The target is the GmrSD restriction endonucleases N-terminal domain-containing protein from Vibrio.

Target sequence: MGKILPRIIKSTASQTFISELVGVRVGYDQSDYPWAKKMLGKFPLPQWQRDSVWTAKQKISLIESAYYGFDLGAIVINTYDHDKKGNLIPFSDCLIDGQQRIGAMLDYIDSKFKVNGYYFNELSRQEQGSFMMRDIGLHKISCFEEEKLKMLYNHLNFSGTNHKESERA

Starting minibinder sequence: GVLEEAEEVAELMKGANLTQAQAHEIKHILSKLVNLTKYGVDPDSEEGKEVIKQAKEIIRELKKIVLEHMN

The two are predicted to dock like this:
Amino acid sequence: MGKILPRIIKSTASQTFISELVGVRVGYDQSDYPWAKKMLGKFPLPQWQRDSVWTAKQKISLIESAYYGFDLGAIVINTYDHDKKGNLIPFSDCLIDGQQRIGAMLDYIDSKFKVNGYYFNELSRQEQGSFMMRDIGLHKISCFEEEKLKMLYNHLNFSGTNHKESERA
Amino acid sequence: GVLEEAEEVAELMKGANLTQAQAHEIKHILSKLVNLTKYGVDPDSEEGKEVIKQAKEIIRELKKIVLEHMN
């Protein structure tokens, strides 16, 4: 074994708009992703991804952060590829990290909770645009090997240190 | 503007011979355009100017791909 660990995931970092992340993928649905457990918006979710666990308070806090201009953290998605028949190969387009944040944003634009006293559908189209055109980090990876994807998912979602509410500043 | 450029791309697509993989790529790019233009912005604001700039860039990308696959 060499002295350094190998690079096992190829990725690029960029910025995008919230509207891209919570928007549509024209001409696709879950039948294009038969390997997926379910869809979260336009994103197919692998069977080993866990369900959303954010409270309403956490969802509201994310939306407030978006309006205030605070960093939201990057969303991590996979690219796509095709087999010899032209069909999407497994794990194309999947969401790797950001399930809770994407879920919160989808619930907000679906007017399921208020922020600053207003539902999203009570906003003018220009006010909606102010939220939807907010930039957010995007890390796009290219990996179609399930075990490597599981390693990345687990590292991003379970390797950090959790803090109790009593430790707040 | 952006609408006229989008209509030009649609007309070019009628002459294109696209594989399923190429059609998939175009659908992804069209999705970007739909998601970018779905919500209103003031065209004279900084946000609106950036949205228009990116929409034009997306349309140029679509046109390039379609032209590369013309019969």

All structures and outcomes below are computed rather than measured, and remain plausible but untested predictions.

## Step 1: K27R+S31F

Both mutations lie in helix 2 of the starting binder, where K27 rests against target Y28, and S31 touches target R25 and hydrogen-bonds to the backbone of target V26. The double mutant is predicted to bind more tightly and becomes the baseline.

R27 keeps the contact with target Y28, adds G27 and forms a salt bridge with D32. F31 settles among target E20, G23, V24, R25, Y28 and K42. The binder also shifts, gaining hydrogen bonds from its Q20 and A21 to the target backbone at L88 and G86, respectively. Burial of the ring and the new charge pair may both contribute.

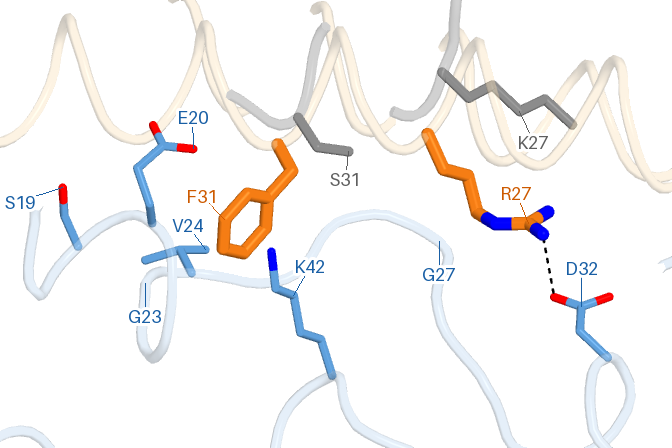
K27R+S31F, with old side chains in gray, new ones in orange and target residues, including E20, V24, D32 and K42, in blue. Dashes in these pictures mark polar contacts in a single prediction; only those that persist from model to model count as bonds in the text.

## Step 2: R27E+F31N

Glutamate replaces the arginine paired with target D32, and asparagine replaces the ring lying against target G23, V24 and R25. Predicted binding is much weaker, and the baseline stands.

The variant cannot be placed reliably on the target. A negative charge near target D32 and the loss of a broad nonpolar surface are both plausible causes.

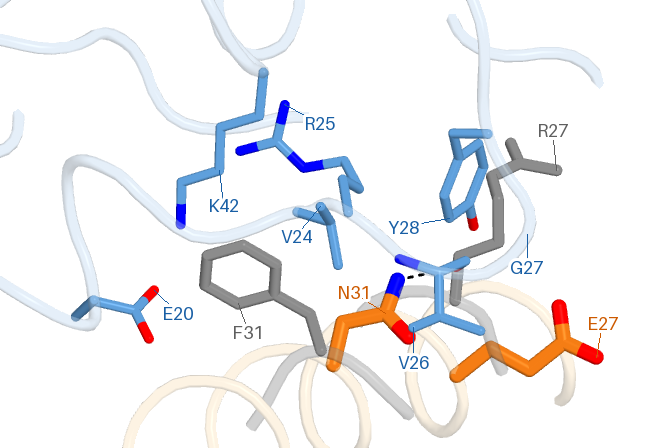
R27E+F31N with target E20, V24, R25, Y28 and K42.

## Step 3: Q20F+F31D

Binder Q20, in helix 2, hydrogen-bonds to the target backbone at D32, G86 and L88, while binder F31 occupies the patch that includes target E20 and K42. With both replaced, the design is predicted to bind far more weakly and is set aside.

F20 touches target G86 and N87 but makes none of those hydrogen bonds. D31 forms a salt bridge with target K42, yet also sits near the like charge of target E20. The new ion pair probably cannot repay the combined cost of repulsion, lost packing and lost hydrogen bonds.

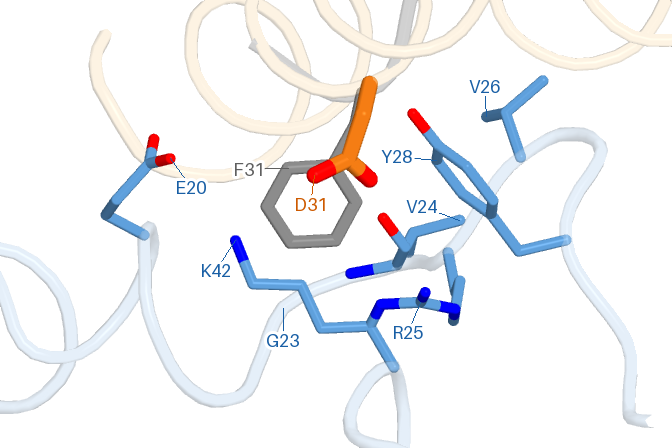
F31D with target E20, G23, V24, R25 and K42.

## Step 4: L30I+N35Y

In binder helix 2, L30 leans on target V26, and N35 fits against target G23 and V24, hydrogen-bonding to the V24 backbone. The pair is predicted to bind much more weakly than the baseline, so neither mutation is kept.

I30 has no lasting contact with the target. Y35 touches target S19 and V24 without the hydrogen bond, and binder F31 trades target E20, G23 and R25 for V26. The altered side chains seem to disturb how this part of the helix is seated.

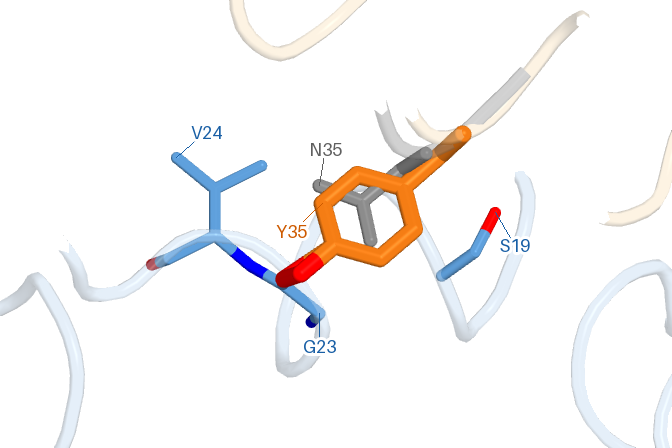
N35Y beside target S19, G23 and V24.

## Step 5: A6K+H24Y

A6, in binder helix 1, contacts target V26. H24, in helix 2, lies against target Y80, L88 and D93 and hydrogen-bonds to D93. A large loss of predicted affinity follows, and the baseline is retained.

No dependable binding arrangement emerges. Both replacements are larger than the originals, so crowding at either site is possible, as is loss of the histidine's hydrogen bond.

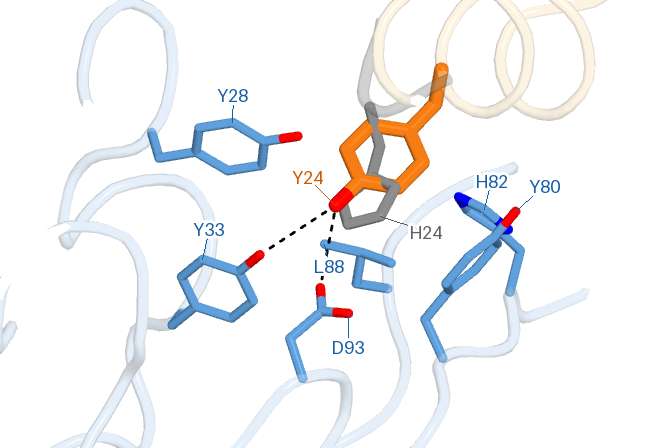
H24Y among target Y80, H82, L88 and D93.

## Step 6: R27L

Binder R27 lies along target G27 and Y28 and pairs its charge with target D32. The leucine variant is predicted to bind about as tightly, and arginine stays in the baseline.

L27 preserves the contacts with target G27 and Y28 but cannot form the salt bridge. This suggests that packing matters more here than the charge pair, whose benefit may be offset by the cost of shedding water.

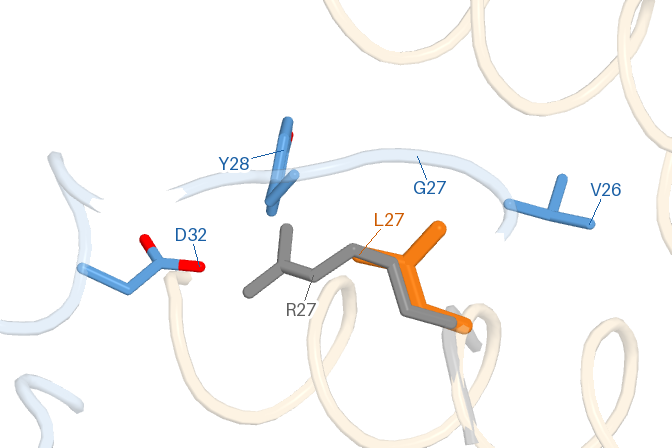
R27L with target V26, G27, Y28 and D32.

## Step 7: N35Y

This time the only residue replaced is binder N35, which contacts target G23 and hydrogen-bonds to the backbone of target V24. The mutant is predicted to bind far more weakly and is dropped.

Its position on the target is uncertain, but N35Y evidently suffices for a large loss without L30I. A short amide can approach the target's main chain closely, whereas a tyrosine ring probably neither fits that space nor supplies the same bond.

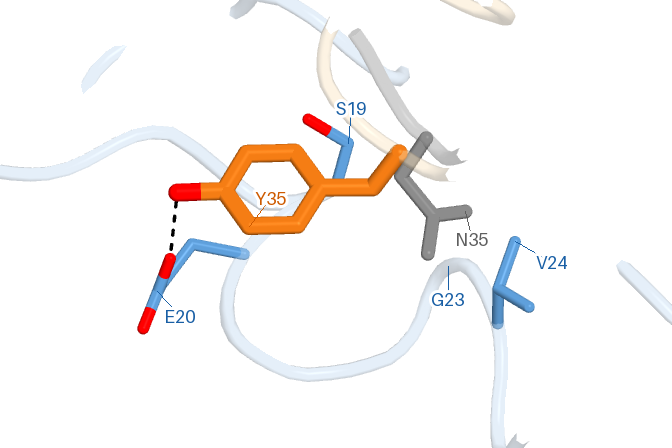
N35Y with target S19, E20, G23 and V24.

## Step 8: L30V+Y39D

Binder L30 touches target V26, and Y39, at the end of helix 2, rests on target F120, Q128, M132 and M133. Shortening both side chains greatly weakens predicted binding, leaving the baseline in place.

The modelled complex is too uncertain for contacts to be assigned. Aspartate would be a poor partner for a largely hydrophobic patch, and valine may fall short of target V26, but the two effects cannot be separated.

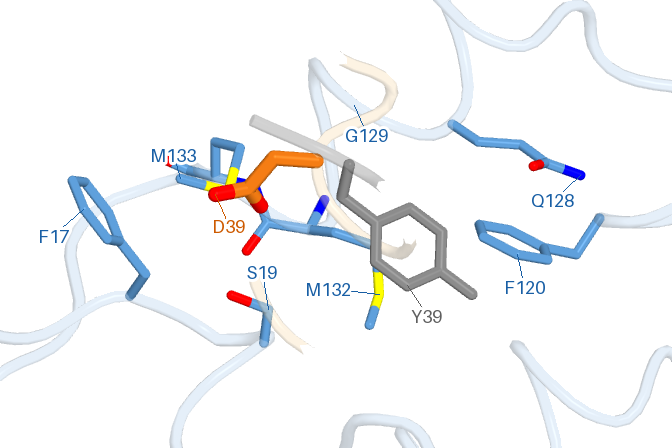
Y39D, overlaid on the baseline pose, with target F120, Q128, M132 and M133.

## Step 9: Y39Q+P43V

Binder Y39, on the patch around target M132, becomes glutamine, and P43, a binder loop residue touching target R125, becomes valine. This variant is expected to bind much more weakly and is not carried forward.

Again there is no trustworthy placement. Both variants lacking Y39 fare badly, consistent with a need for its ring, although each carries a second mutation. Here, removing proline could also loosen the loop.

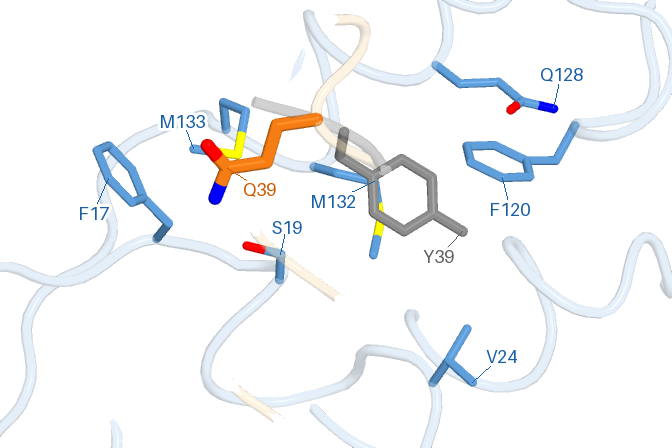
Y39Q, superimposed on the baseline pose, with target F17, F120, M132 and M133.

## Step 10: Q20L+G40M

Binder Q20 hydrogen-bonds to the target backbone at D32, G86 and L88, while G40, in the loop after helix 2, only grazes target M133. The prediction is that this pair probably binds more weakly, and the baseline is unchanged.

L20 retains only the contact with target N87, and M40 finds no stable partner despite its length. Lost hydrogen bonds at position 20 could account for a decline, as could the loss of glycine's backbone freedom.

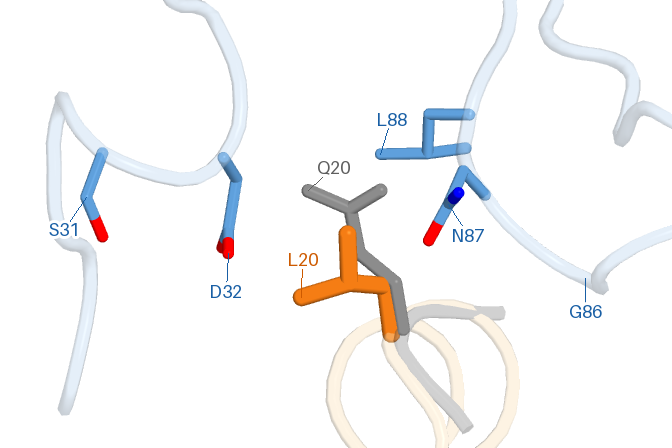
Q20L near target D32, G86, N87 and L88.

## Step 11: Q20N

The same binder glutamine, bonded to target D32, G86 and L88, is shortened by one methylene group. Predicted affinity is essentially unchanged, and Q20 remains.

N20 still hydrogen-bonds to target D32 and the L88 backbone, and still touches N87. Either amide appears able to serve this polar site, in contrast to the nonpolar residues of steps 3 and 10, which make no hydrogen bonds there.

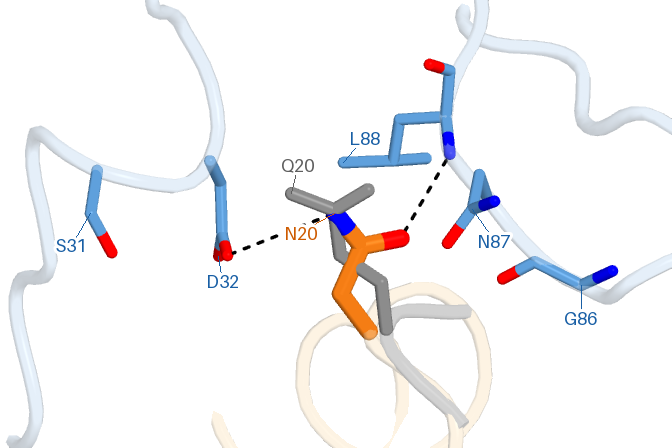
Q20N near target D32, G86, N87 and L88.

## Step 12: P43D

P43 sits in the loop between binder helices 2 and 3, against target R125. With aspartate here, the design is predicted to bind more tightly, and P43D joins K27R+S31F in the baseline.

D43 forms a salt bridge with target R125, and binder Y39 gains a contact with target G129. As this is a single mutation, the gain belongs to it, most likely because a neutral contact becomes a complementary charge pair.

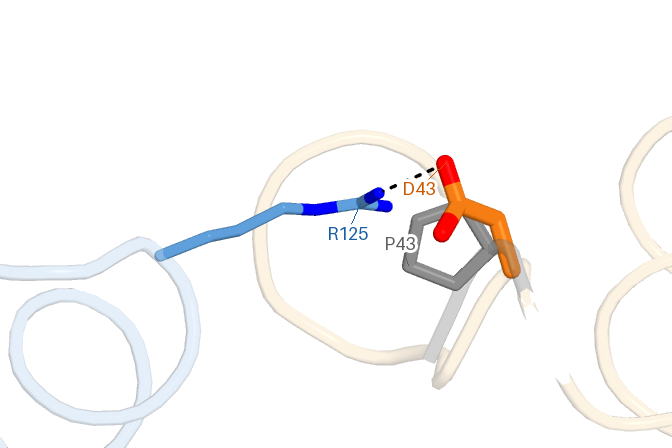
P43D beside target R125.

## Step 13: Q54E

Q54, in binder helix 3, touches target F17 in the starting design but has no persistent target contact in the baseline. Glutamate leaves predicted binding about the same and is not adopted.

E54 is equally detached, which probably explains why the added charge matters little. A new contact between binder F31 and target S19 brings no evident benefit.

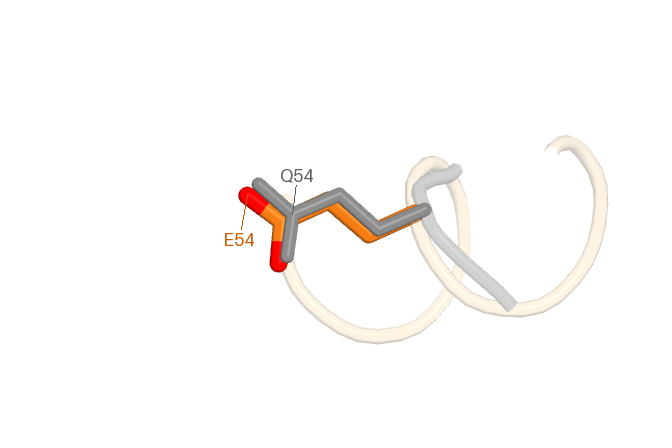
Q54E, with no target residue near enough to be drawn.

## Step 14: G1S+K32Y

G1, at the binder's N terminus, makes no regular contact with the target, whereas K32 in helix 2 forms a salt bridge with target E20. The variant is predicted to bind about as well as the baseline, which is kept.

S1 stays clear of the interface, and Y32 only brushes target E20. The lysine's salt bridge therefore seems dispensable.

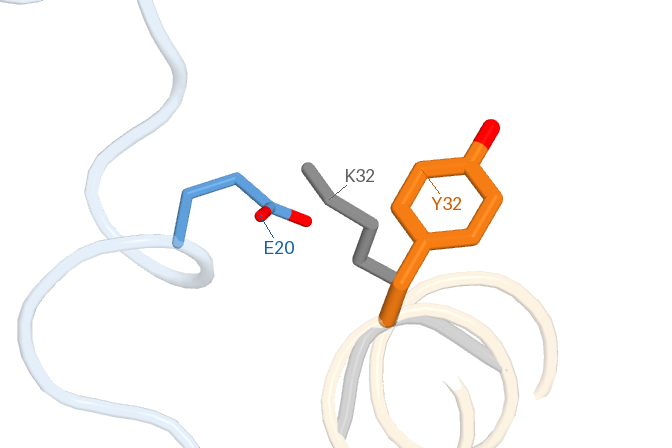
K32Y beside target E20.

## Step 15: G1S+E7K

The mutation at the binder's unengaged N terminus is now combined with a charge reversal at E7, a helix 1 residue that skims target V26. No appreciable change in binding is predicted, and neither mutation is retained.

S1 again has no steady partner, and K7 meets target V26 as lightly as glutamate does. Both positions appear peripheral.

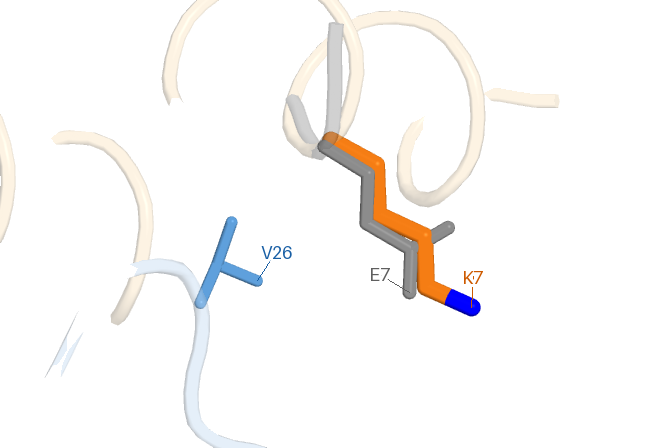
E7K beside target V26.

## Step 16: E7K

Binder E7, in marginal contact with target V26, is changed to lysine on its own. Predicted affinity stays level with the baseline, which keeps E7.

The contact remains marginal, and an uncharged valine would be expected to care little about the sign of a nearby charge. The result also argues against opposing effects cancelling in step 15.

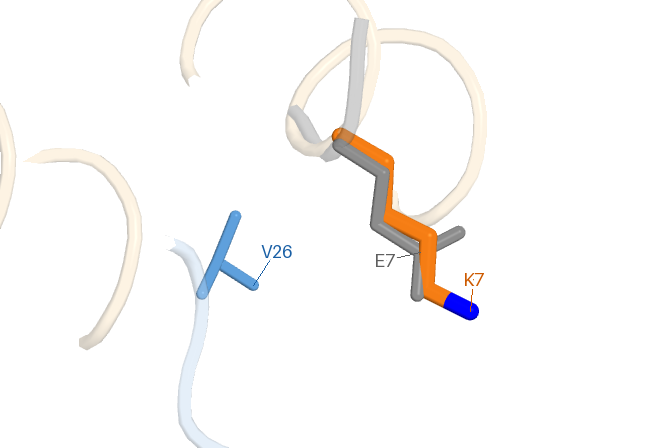
The single mutation E7K with target V26.

## Step 17: H28E+K32Y

In the baseline, binder H28 in helix 2 makes only glancing contact with target Y28, and binder K32 pairs with target E20. Together the mutations give a design predicted to bind more tightly, and both enter the baseline.

E28 hydrogen-bonds to target Y28 and forms a salt bridge with target K42, while Y32 lies against target E20. The neutral result with K32Y in step 14 points toward the glutamate's new bonds as the reason. However, H28E is not tested alone, so the gain can be assigned only to the pair.

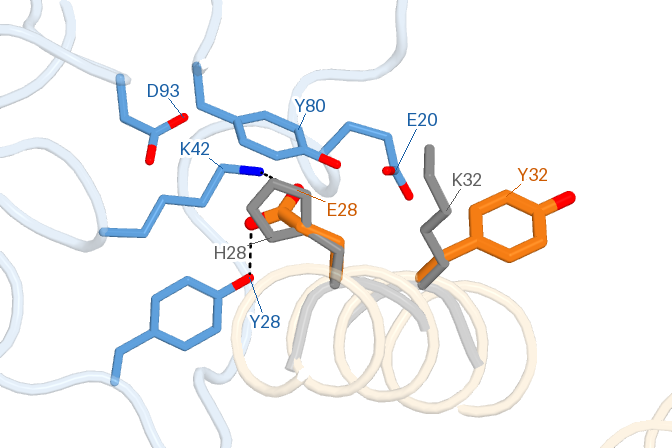
H28E+K32Y with target E20, Y28, K42, Y80 and D93.

## Step 18: N35Y+V41W

Binder N35 still contacts target G23 and hydrogen-bonds to the backbone of target V24, and binder loop residue V41 just reaches target R125. With aromatic residues at both sites, the design is predicted to bind far more weakly and is discarded.

Y35 touches target S19, E20 and V24 but lacks the hydrogen bond, and W41 holds no consistent contact. Distant contacts also disappear, between binder A10 and target V26 and between binder T19 and Q20 and target G86. As in steps 4 and 7, tyrosine at position 35 may unseat the binder, though V41W could add to the damage.

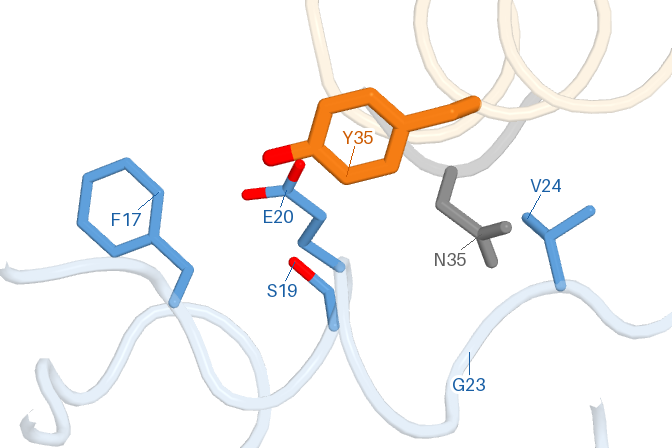
N35Y with target F17, S19, E20, G23 and V24.

## Final design

The best design is that of step 17, which carries K27R+H28E+S31F+K32Y+P43D. It is predicted to bind much more tightly than the starting design, with a confidently modelled interface.

Final sequence: GVLEEAEEVAELMKGANLTQAQAHEIREILFYLVNLTKYGVDDDSEEGKEVIKQAKEIIRELKKIVLEHMN

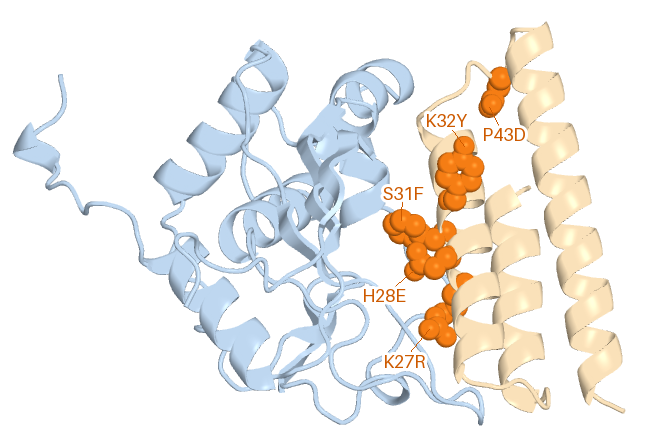
The whole final complex, with the target in pale blue, the binder in pale orange and side chains that differ from the start as orange spheres.

## What the target wants from a binder

The predictions favor an interface carried by binder helix 2. At its center, they favor an aromatic residue at position 31, spread over target E20, G23, V24, R25, Y28 and K42, and a compact asparagine at 35, bonded to the backbone of target V24. At one end, an amide at 20 suits the target's G86 to L88 loop, and histidine at 24 bonds to target D93. At the other, tyrosine at 39 covers target M132 and M133. Alanines at 6 and 10 in helix 1 rest on target V26. Support for positions 6, 24, 31 and 39 comes from paired mutations, and position 10 is never varied.

Acidic side chains are favored where they face target cations: aspartate at 43 opposite R125 and, alongside binder Y32, glutamate at 28 opposite K42. Position 27 accepts arginine or leucine against target G27 and Y28, while the mutations tried at 1, 7 and 54 make little difference.

The predictions most clearly disfavor tyrosine at 35. With less certainty about the individual causes, they also argue against small polar or acidic residues at 31, aspartate or glutamine at 39, glutamate at 27, nonpolar residues at 20, β-branched residues at 30 and bulkier side chains at 6 and 24.